# Mutations in a nanobody against a Nostocales FeoA family protein

Target, a FeoA family protein from Nostocales: MFTPFSFTGCSLELLKPGEKGIIISCKTQDESIRKKLISMGITTGNSIILEQQFPSLIVKFNNISMTIDRQTARAIYVRVVDG

Starting nanobody, numbered sequentially along the chain: EVQLVESGGGLVQPGGSLRLSCAASGRTSSLRGMAWFRQAPGQEREFVAGIHLTYGIILYADSVRGRFTNSRDNSKNTLYLQMNSLRAEDTAVYYCAAGRSPAVRGVTRPEKLDYWGQGTLVTVSS

The two are predicted to dock like this:
């Protein structure tokens, strides 16, 4: 049986306020961004909510709202779940 | 060897504003985070807002997001908490805390915070 799954992720930076995603990968060659992601505890399989796009990005991760710069958010890819 | 001194607490009407300050002094170069906690009578101490000093990441508890703003002085280890739209349930003793943990969310965990101030009282009452 062929069951097509869409694993098309989008960058966390492109979510609309209120959207929730499951982190599927982090894509960066920048060591400083990689260290920041580790320090934030950003890992595949966890959920994350974009709460605010402007004037700066705010995400909710593990029930805490936190600011995130756009370059770091761009590196996080999510599968958007339920609108 | 790190001292934290809070100021700015007081009595305010509902809907009002206060600005809290926390000045860190001593051997502050090892600090990685600073945070505000609060404790109301009969309640556990709870996280309010914090900042990870290395990355400048600002964190908020759900109960204060949108009403409270955390910031710091670029030239000093002074943490500010601007509290707007105050409510009776914001009444508490507010504590400044600081720690050396490199983890961003370490600022929300009391066991990761090595230094604590004596607290400043905020009362929101008609």
């Amino acid at each position: 049986m062929f069951t097509p799954f869409s694993f098309t992720g989008c960058s966390l930076e492109l979510l609309k306020p209120g959207e929730k995603g499951i982190i599927i990968s982090c894509k960066t060659q920048d060591e400083s961004i990689r260290k920041k992601l580790i320090s934030m505890g950003i890992t595949t399989g966890n959920s994350i909510i974009l709460e605010q796009q402007f004037p700066s990005l705010i995400v909710k991760f593990n029930n805490i709202s936190m600011t995130i710069d756009r370059q770091t958010a761009r590196a996080i890819y999510v599968r958007v779940v339920d609108g | 060897e790190v001292q934290l001194v809070e100021s700015g607490g007081g009595l305010v009407q509902p809907g009002g504003s206060l600005r809290l300050s926390c000045a860190a002094s001593g051997r502050t170069s090892s600090l990685r985070g600073m945070a505000w906690f609060r404790q109301a009578p009969g309640q556990e101490r709870e996280f309010v807002a914090g900042i990870h000093l290395t990355y400048g990441i600002i964190l908020y508890a759900d109960s204060v997001r949108g009403r409270f703003t955390n910031s710091r002085d670029n030239s000093k280890n002074t943490l500010y908490l601007q509290m707007n739209s105050l409510r009776a349930e914001d009444t508490a003793v507010y504590y400044c805390a600081a720690g050396r943990s490199p983890a961003v969310r370490g600022v929300t965990r009391p066991e990761k915070l090595d230094y604590w101030g004596q607290g400043t009282l905020v009362t929101v009452s008609s």

All structures and changes in binding described here are computed predictions, and none has been confirmed by measurement.

## Step 1: Y55->S

The predicted effect of Y55->S on binding is strongly detrimental. In the binder's CDR2, Y55 rests against K36 on a target helix, whereas serine only grazes it. Binder I57 picks up a contact with target M66, but that probably cannot replace a broad ring lying along the lysine. The starting design remains the current lead.

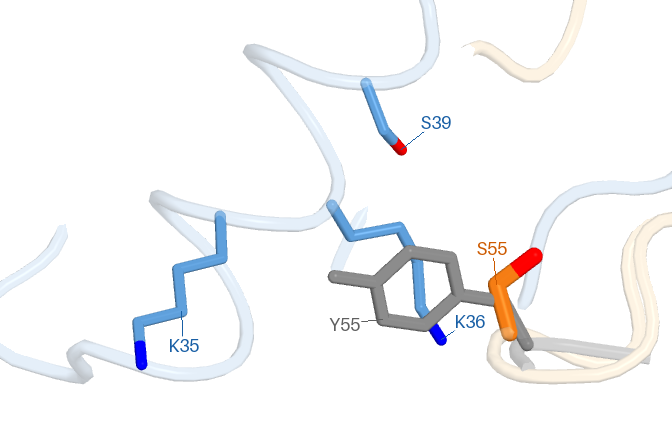
Y55->S near target K35, K36 and S39, with the old side chain gray, the new one orange and target residues blue. The close-ups each come from a single predicted structure, whose polar contacts are dashed; the text goes by what most predictions agree on, which may be fewer bonds.

## Step 2: I57->L and R109->L

If you make I57->L and R109->L together, predicted binding drops sharply. I57 in CDR2 sits against target K36 and M40, while R109 in CDR3 has no consistent partner on the target. The variant cannot be placed reliably, so its contacts are unknown and neither mutation can be singled out.

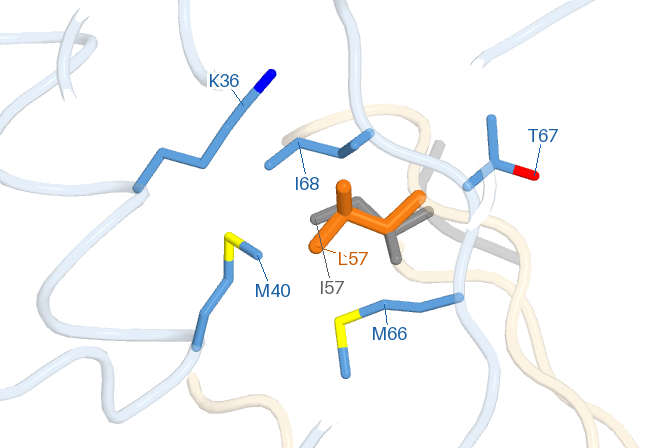
I57->L with target K36, M40, M66, T67 and I68.

## Step 3: I58->L

So, I58->L versus the current lead: the variant is predicted to bind tighter. This CDR2 position hydrogen-bonds through its backbone to T67, on a target strand. Leucine preserves that bonding and adds side-chain contact with T67, perhaps because branching farther from the backbone suits the threonine's surface. I58->L is carried forward into the current lead.

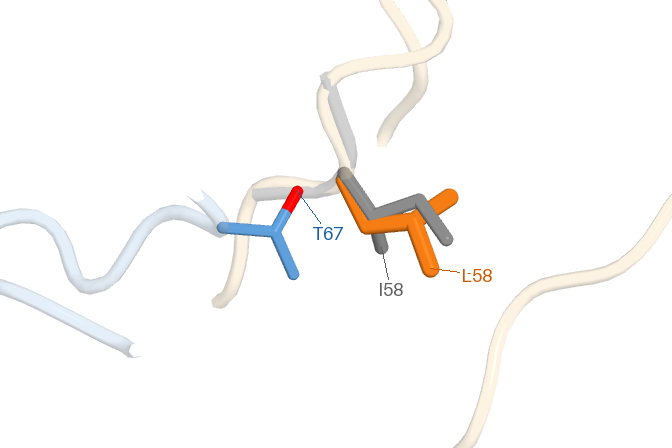
I58->L beside target T67.

## Step 4: Y55->G and V104->I

The computed effect of Y55->G with V104->I is a large loss of binding. In the current lead, Y55 touches target K36 and S39. V104 in CDR3 forms a backbone hydrogen bond with S39 and nestles against S39 and M40. No dependable complex emerges for the variant. Losing the ring is a plausible cause, given step 1, but both mutations alter contacts with the same helix.

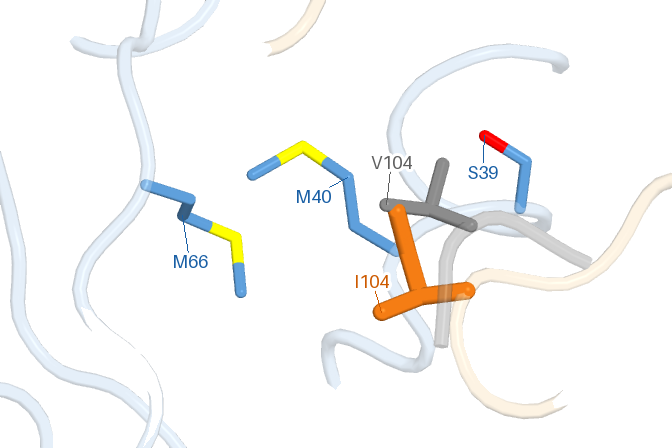
V104->I with target S39, M40 and M66.

## Step 5: I57->L and L59->W

Make I57->L and L59->W, and expected binding falls steeply. In the current lead, I57 contacts target M40, and its CDR2 neighbor L59 lies across target I64 and M66. Tryptophan may be too bulky for this hydrophobic patch, but the variant's placement is uncertain and position 57 changes too.

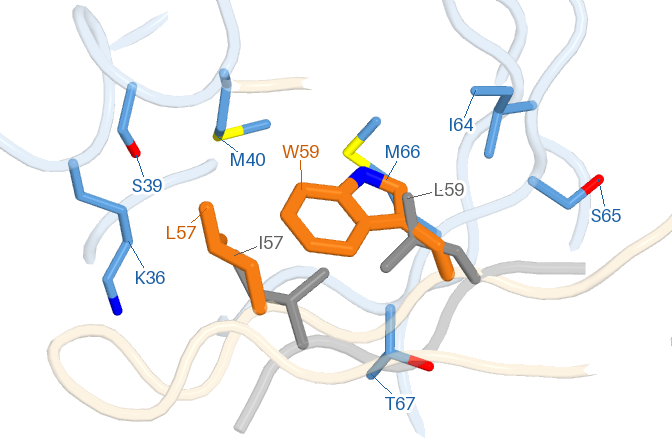
I57->L and L59->W with target K36, S39, M40 and I64 through T67.

## Step 6: T108->I

Set against the current lead, T108->I is predicted to bind far more weakly. T108 in CDR3 leans on target I64, and isoleucine does the same, so the contacts do not explain the loss. A more hydrophobic residue looks like a natural partner for I64, but threonine's smaller size or its hydroxyl may matter to the loop.

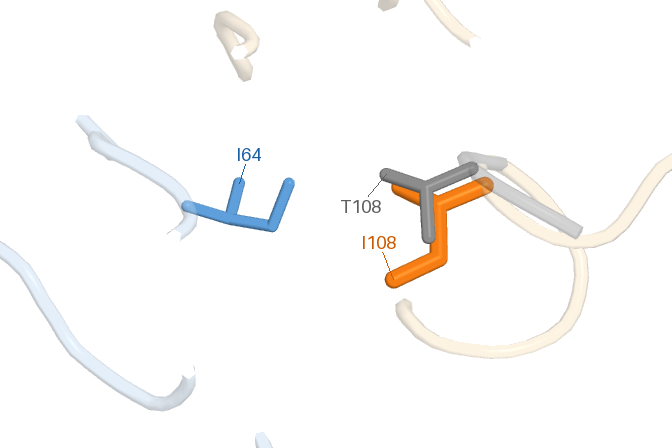
T108->I beside target I64.

## Step 7: L59->F

The modelled effect of L59->F on binding is highly unfavorable. Phenylalanine still reaches target I64 and M66, but over in CDR3, P102 loses its backbone hydrogen bond to target S39. One reading is that the rigid ring fits the strand less well than leucine and shifts how the binder sits.

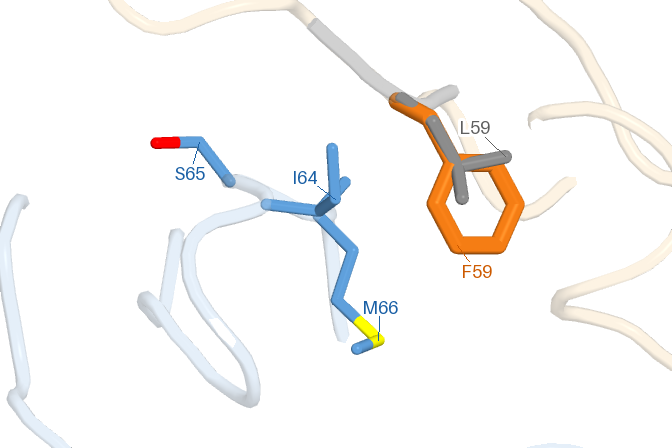
L59->F with target I64, S65 and M66.

## Step 8: V104->I

If you make V104->I alone, predicted binding goes down a long way. Isoleucine retains valine's backbone hydrogen bond with target S39 and its contacts with S39 and M40. These show no cause, though the site may lack room for an extra carbon. This mutation could by itself account for the loss in step 4.

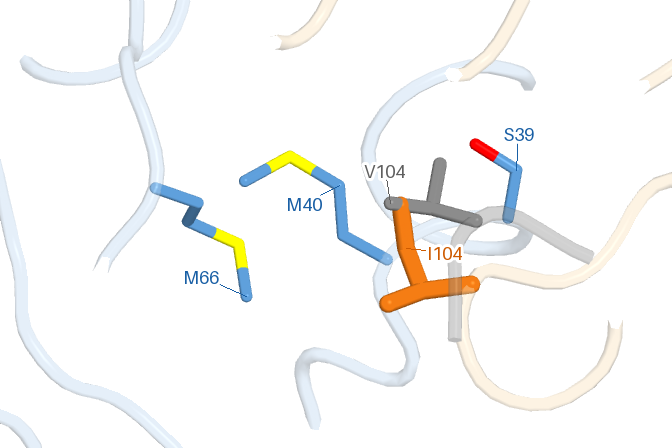
V104->I with target S39, M40 and M66.

## Step 9: I57->L and L58->E

So, I57->L with L58->E versus the current lead: the variant is expected to bind much more weakly. Where I57 rests on target M40, leucine only skims K36, M40 and T67. Glutamate maintains the backbone bonding and side-chain contact that L58 has with target T67, while binder P102 loses its bond to target S39. The loosening at 57 makes that position a suspect, but a cost from the new charge cannot be excluded.

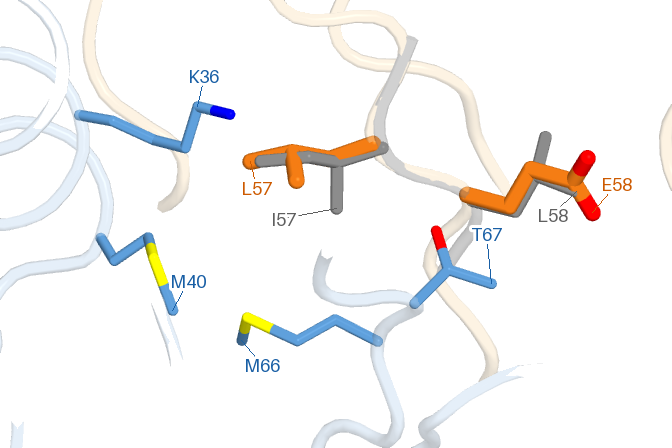
L58->E and I57->L with target K36, M40, M66 and T67.

## Step 10: I57->L and L59->V

The predicted effect of I57->L plus L59->V is severely detrimental. The residues replaced cover target M40, I64 and M66, and the variant finds no convincing orientation on the target. Valine may be too short to span I64 and M66 as leucine does. However, I57->L has accompanied other large losses, so this step says little about valine itself.

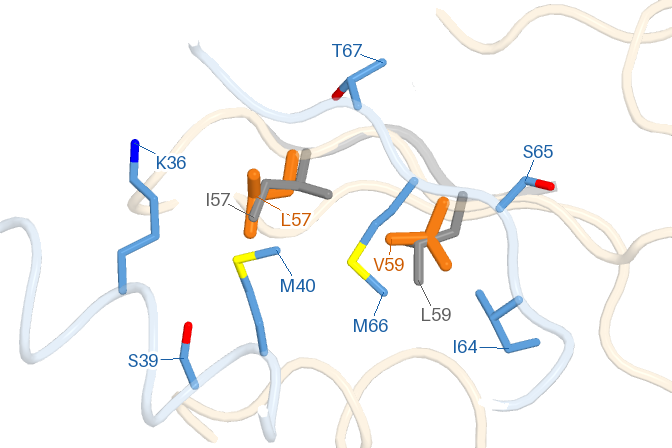
I57->L and L59->V with target K36, S39, M40 and I64 through T67.

## Step 11: A103->E

If you make A103->E, predicted binding stays about where it is. Alanine in this CDR3 position only brushes target S39, as does glutamate, and binder R105 gains a contact with target N62. The side chain probably lies at the rim of the interface, where a charge can stay in water. The current lead keeps its alanine.

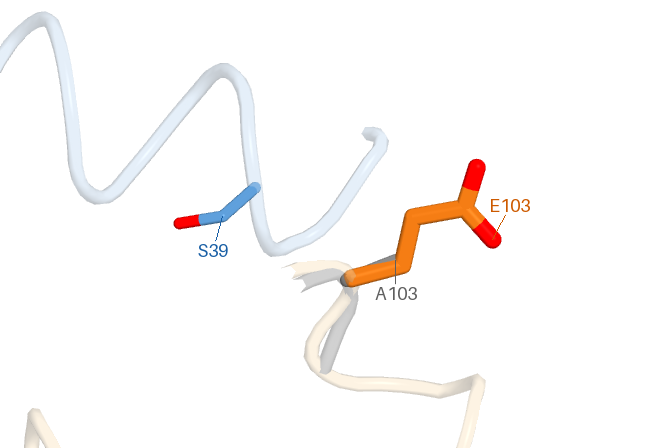
A103->E near target S39.

## Step 12: L59->F and T108->Q

Compared with the current lead, the variant with L59->F and T108->Q binds far more weakly in the prediction. L59 and T108 both meet target I64, with L59 also reaching M66, and replacing them leaves no trustworthy arrangement of the complex. L59->F is already costly alone, so the effect of the longer, polar glutamine remains open.

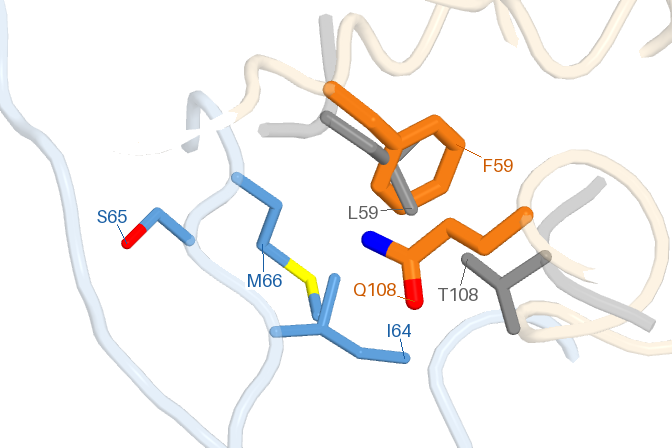
L59->F and T108->Q with target I64, S65 and M66.

## Step 13: L59->P and A103->L

The computed effect of L59->P with A103->L on binding is strongly unfavorable. Proline gives up leucine's hold on target I64 and M66, making only glancing contact with them and S65. Leucine at 103 meets target S39 more fully than alanine does. Binder Y55 and I57 gain contacts with target K35 and M66 respectively, while P102 loses its bond to S39. Proline is the likelier culprit, since it is short and suits strands poorly, though it is not tested alone.

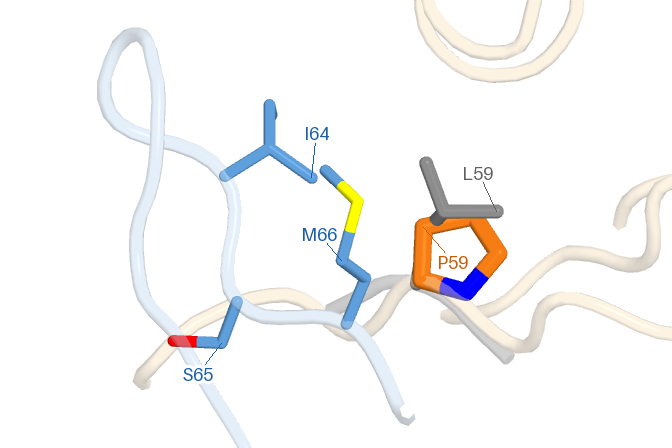
L59->P with target I64, S65 and M66.

## Step 14: L58->I and V104->G

Make L58->I and V104->G, and modelled binding declines sharply. The first mutation undoes step 3, which had added contact with target T67. The second removes the side chain that fits against target S39 and M40, and probably makes CDR3 floppier. Both could contribute, and the variant's position is too uncertain to show which contacts survive.

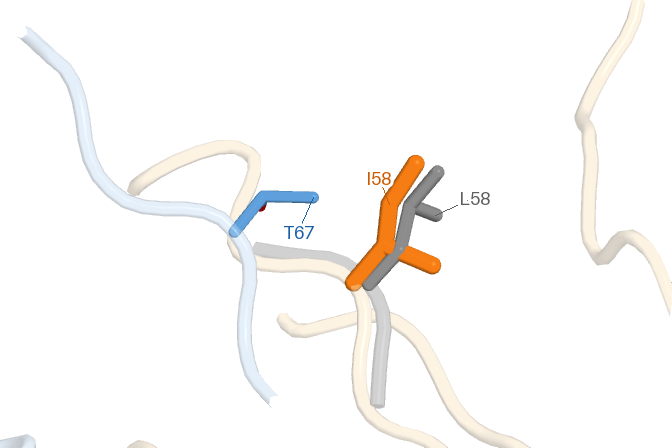
L58->I beside target T67.

## Step 15: G56->P and I57->L

So, G56->P with I57->L versus the current lead: the variant is predicted to bind much less tightly. G56 in CDR2 lightly touches target T67, and proline has no stable contact. Leucine at 57 keeps target M40 and adds K36, Y55 gains target K35, and P102 loses its bond to target S39. Proline may distort the CDR2 turn, but I57->L again clouds the cause. Here a large loss comes even with leucine in good contact.

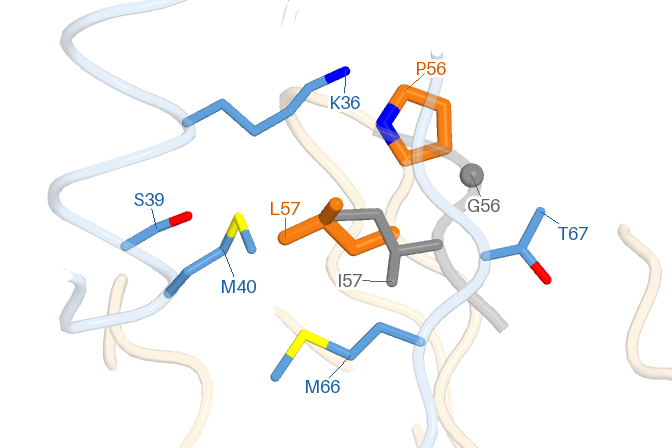
I57->L and G56->P with target K36, S39, M40, M66 and T67.

## Step 16: Y55->D

The predicted effect of Y55->D on binding is detrimental. Tyrosine contacts target K36 and S39, whereas aspartate holds only K36 and forms no salt bridge with it. Binder I57 gains contact with K36, and R105 gains hydrogen bonds to the backbone of target I38 and S39, while P102 loses its bond to S39. As with serine, a small polar side chain seems a poor substitute for the ring, even with a charge opposite to the lysine's.

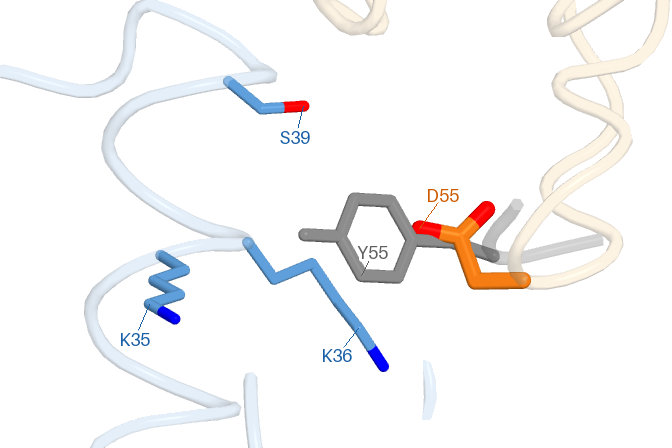
Y55->D with target K35, K36 and S39.

## Step 17: G56->L

If you make G56->L, expected binding stays put. Leucine, like glycine, has only marginal contact with target T67, which suggests that the added bulk points away from the interface. Glycine therefore does not appear essential here, but the current lead retains it.

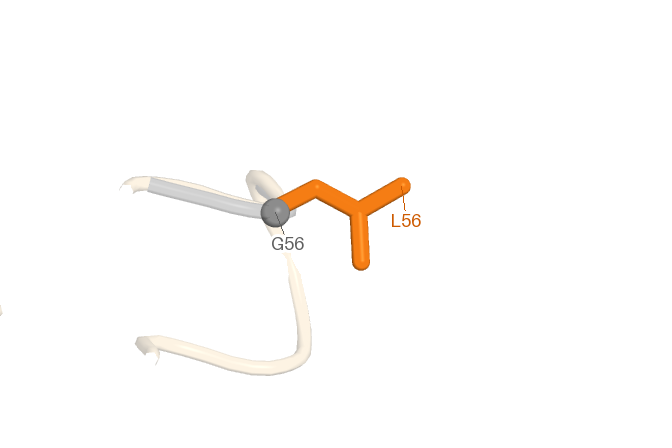
Close-up of G56->L, with no target residue near enough to be drawn.

## Step 18: I57->V and L113->Y

Against the current lead, the variant with I57->V and L113->Y is predicted to bind tighter. Valine gives up isoleucine's contact with target M40 and only brushes K36, M66 and T67. Position 113 in CDR3 has no lasting target contact as either leucine or tyrosine. Elsewhere in CDR3, A103 settles against target S39, and R105 gains a backbone hydrogen bond with S39 as P102 loses its own.

A smaller residue at 57 may let CDR3 settle on the helix, or Y113 may reshape the loop from a distance. Neither is tested alone, and both are carried forward. The P102 bond, absent from several weaker variants, is evidently dispensable in this one.

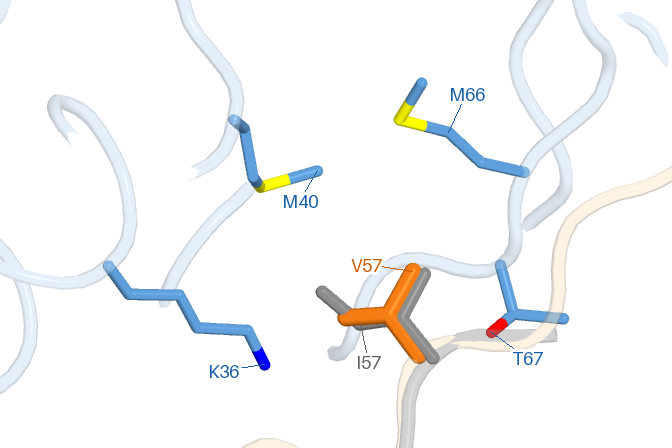
I57->V with target K36, M40, M66 and T67.

## Step 19: L58->F

The modelled effect of L58->F on binding is neutral. Phenylalanine reproduces leucine's backbone bonding and side-chain contact with target T67. Both branch farther from the backbone than the original isoleucine, which may be why they perform alike. The current lead keeps L58.

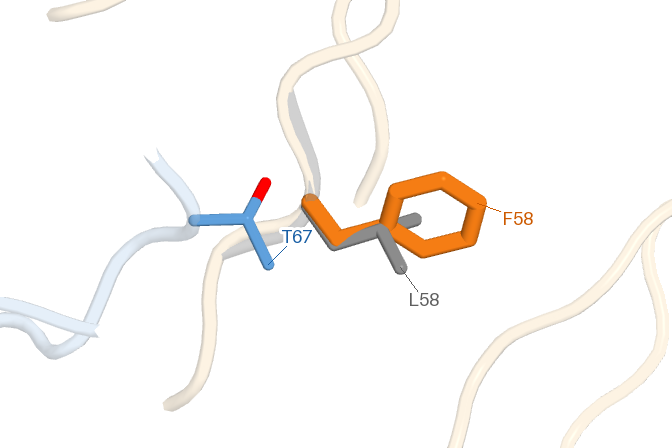
L58->F beside target T67.

## The design with I57->V, I58->L and L113->Y

The best design is the one from step 18. It is predicted to bind far better than the starting nanobody, and its interface is modelled with confidence.

Final sequence: EVQLVESGGGLVQPGGSLRLSCAASGRTSSLRGMAWFRQAPGQEREFVAGIHLTYGVLLYADSVRGRFTNSRDNSKNTLYLQMNSLRAEDTAVYYCAAGRSPAVRGVTRPEKYDYWGQGTLVTVSS

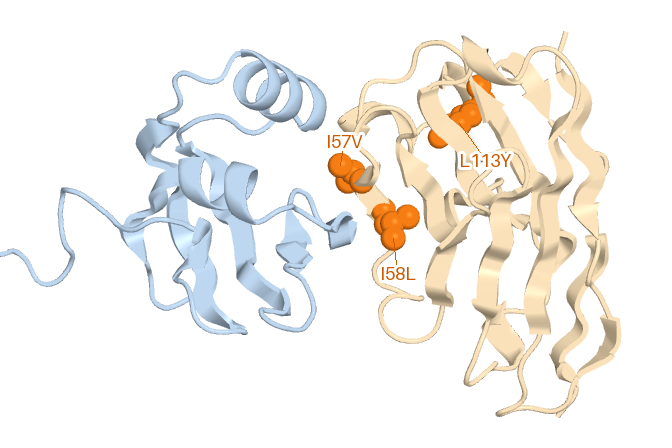
The whole final complex, with the target pale blue, the binder pale orange and side chains that differ from the start as orange spheres.

## What this target wants from a binder

The predictions favor a binder that pairs with the target strand from I64 to T67. Binder L58 and framework Y60 supply backbone hydrogen bonds to T67 and S65, and position 58 does best with leucine or phenylalanine against T67. Binder L59 covers target I64 and M66, with framework F47 and CDR3 T108 also meeting I64. Nearby, binder D62 and R65 form salt bridges with target K60 and E51, although D62 also lies near the like-charged E51. These framework residues are never varied, so their importance is inferred from contacts alone.

On the target helix, the predictions favor tyrosine at binder position 55 against K36 and S39, and valine at 104 against S39 and M40. Binder V104 and R105 add hydrogen bonds to S39, and R105 also bonds to the backbone of target I38. V57 and Y113 are favored as a pair. Positions 56 and 103 tolerate leucine and glutamate respectively, without benefit.

The predictions argue against small polar residues at 55 and against enlarging the closely fitted side chains: L59->F, V104->I and T108->I each keep their own contacts yet lose heavily. Every variant with I57->L or a proline introduced into CDR2 is also predicted to bind far worse, though these mutations always come with a second one.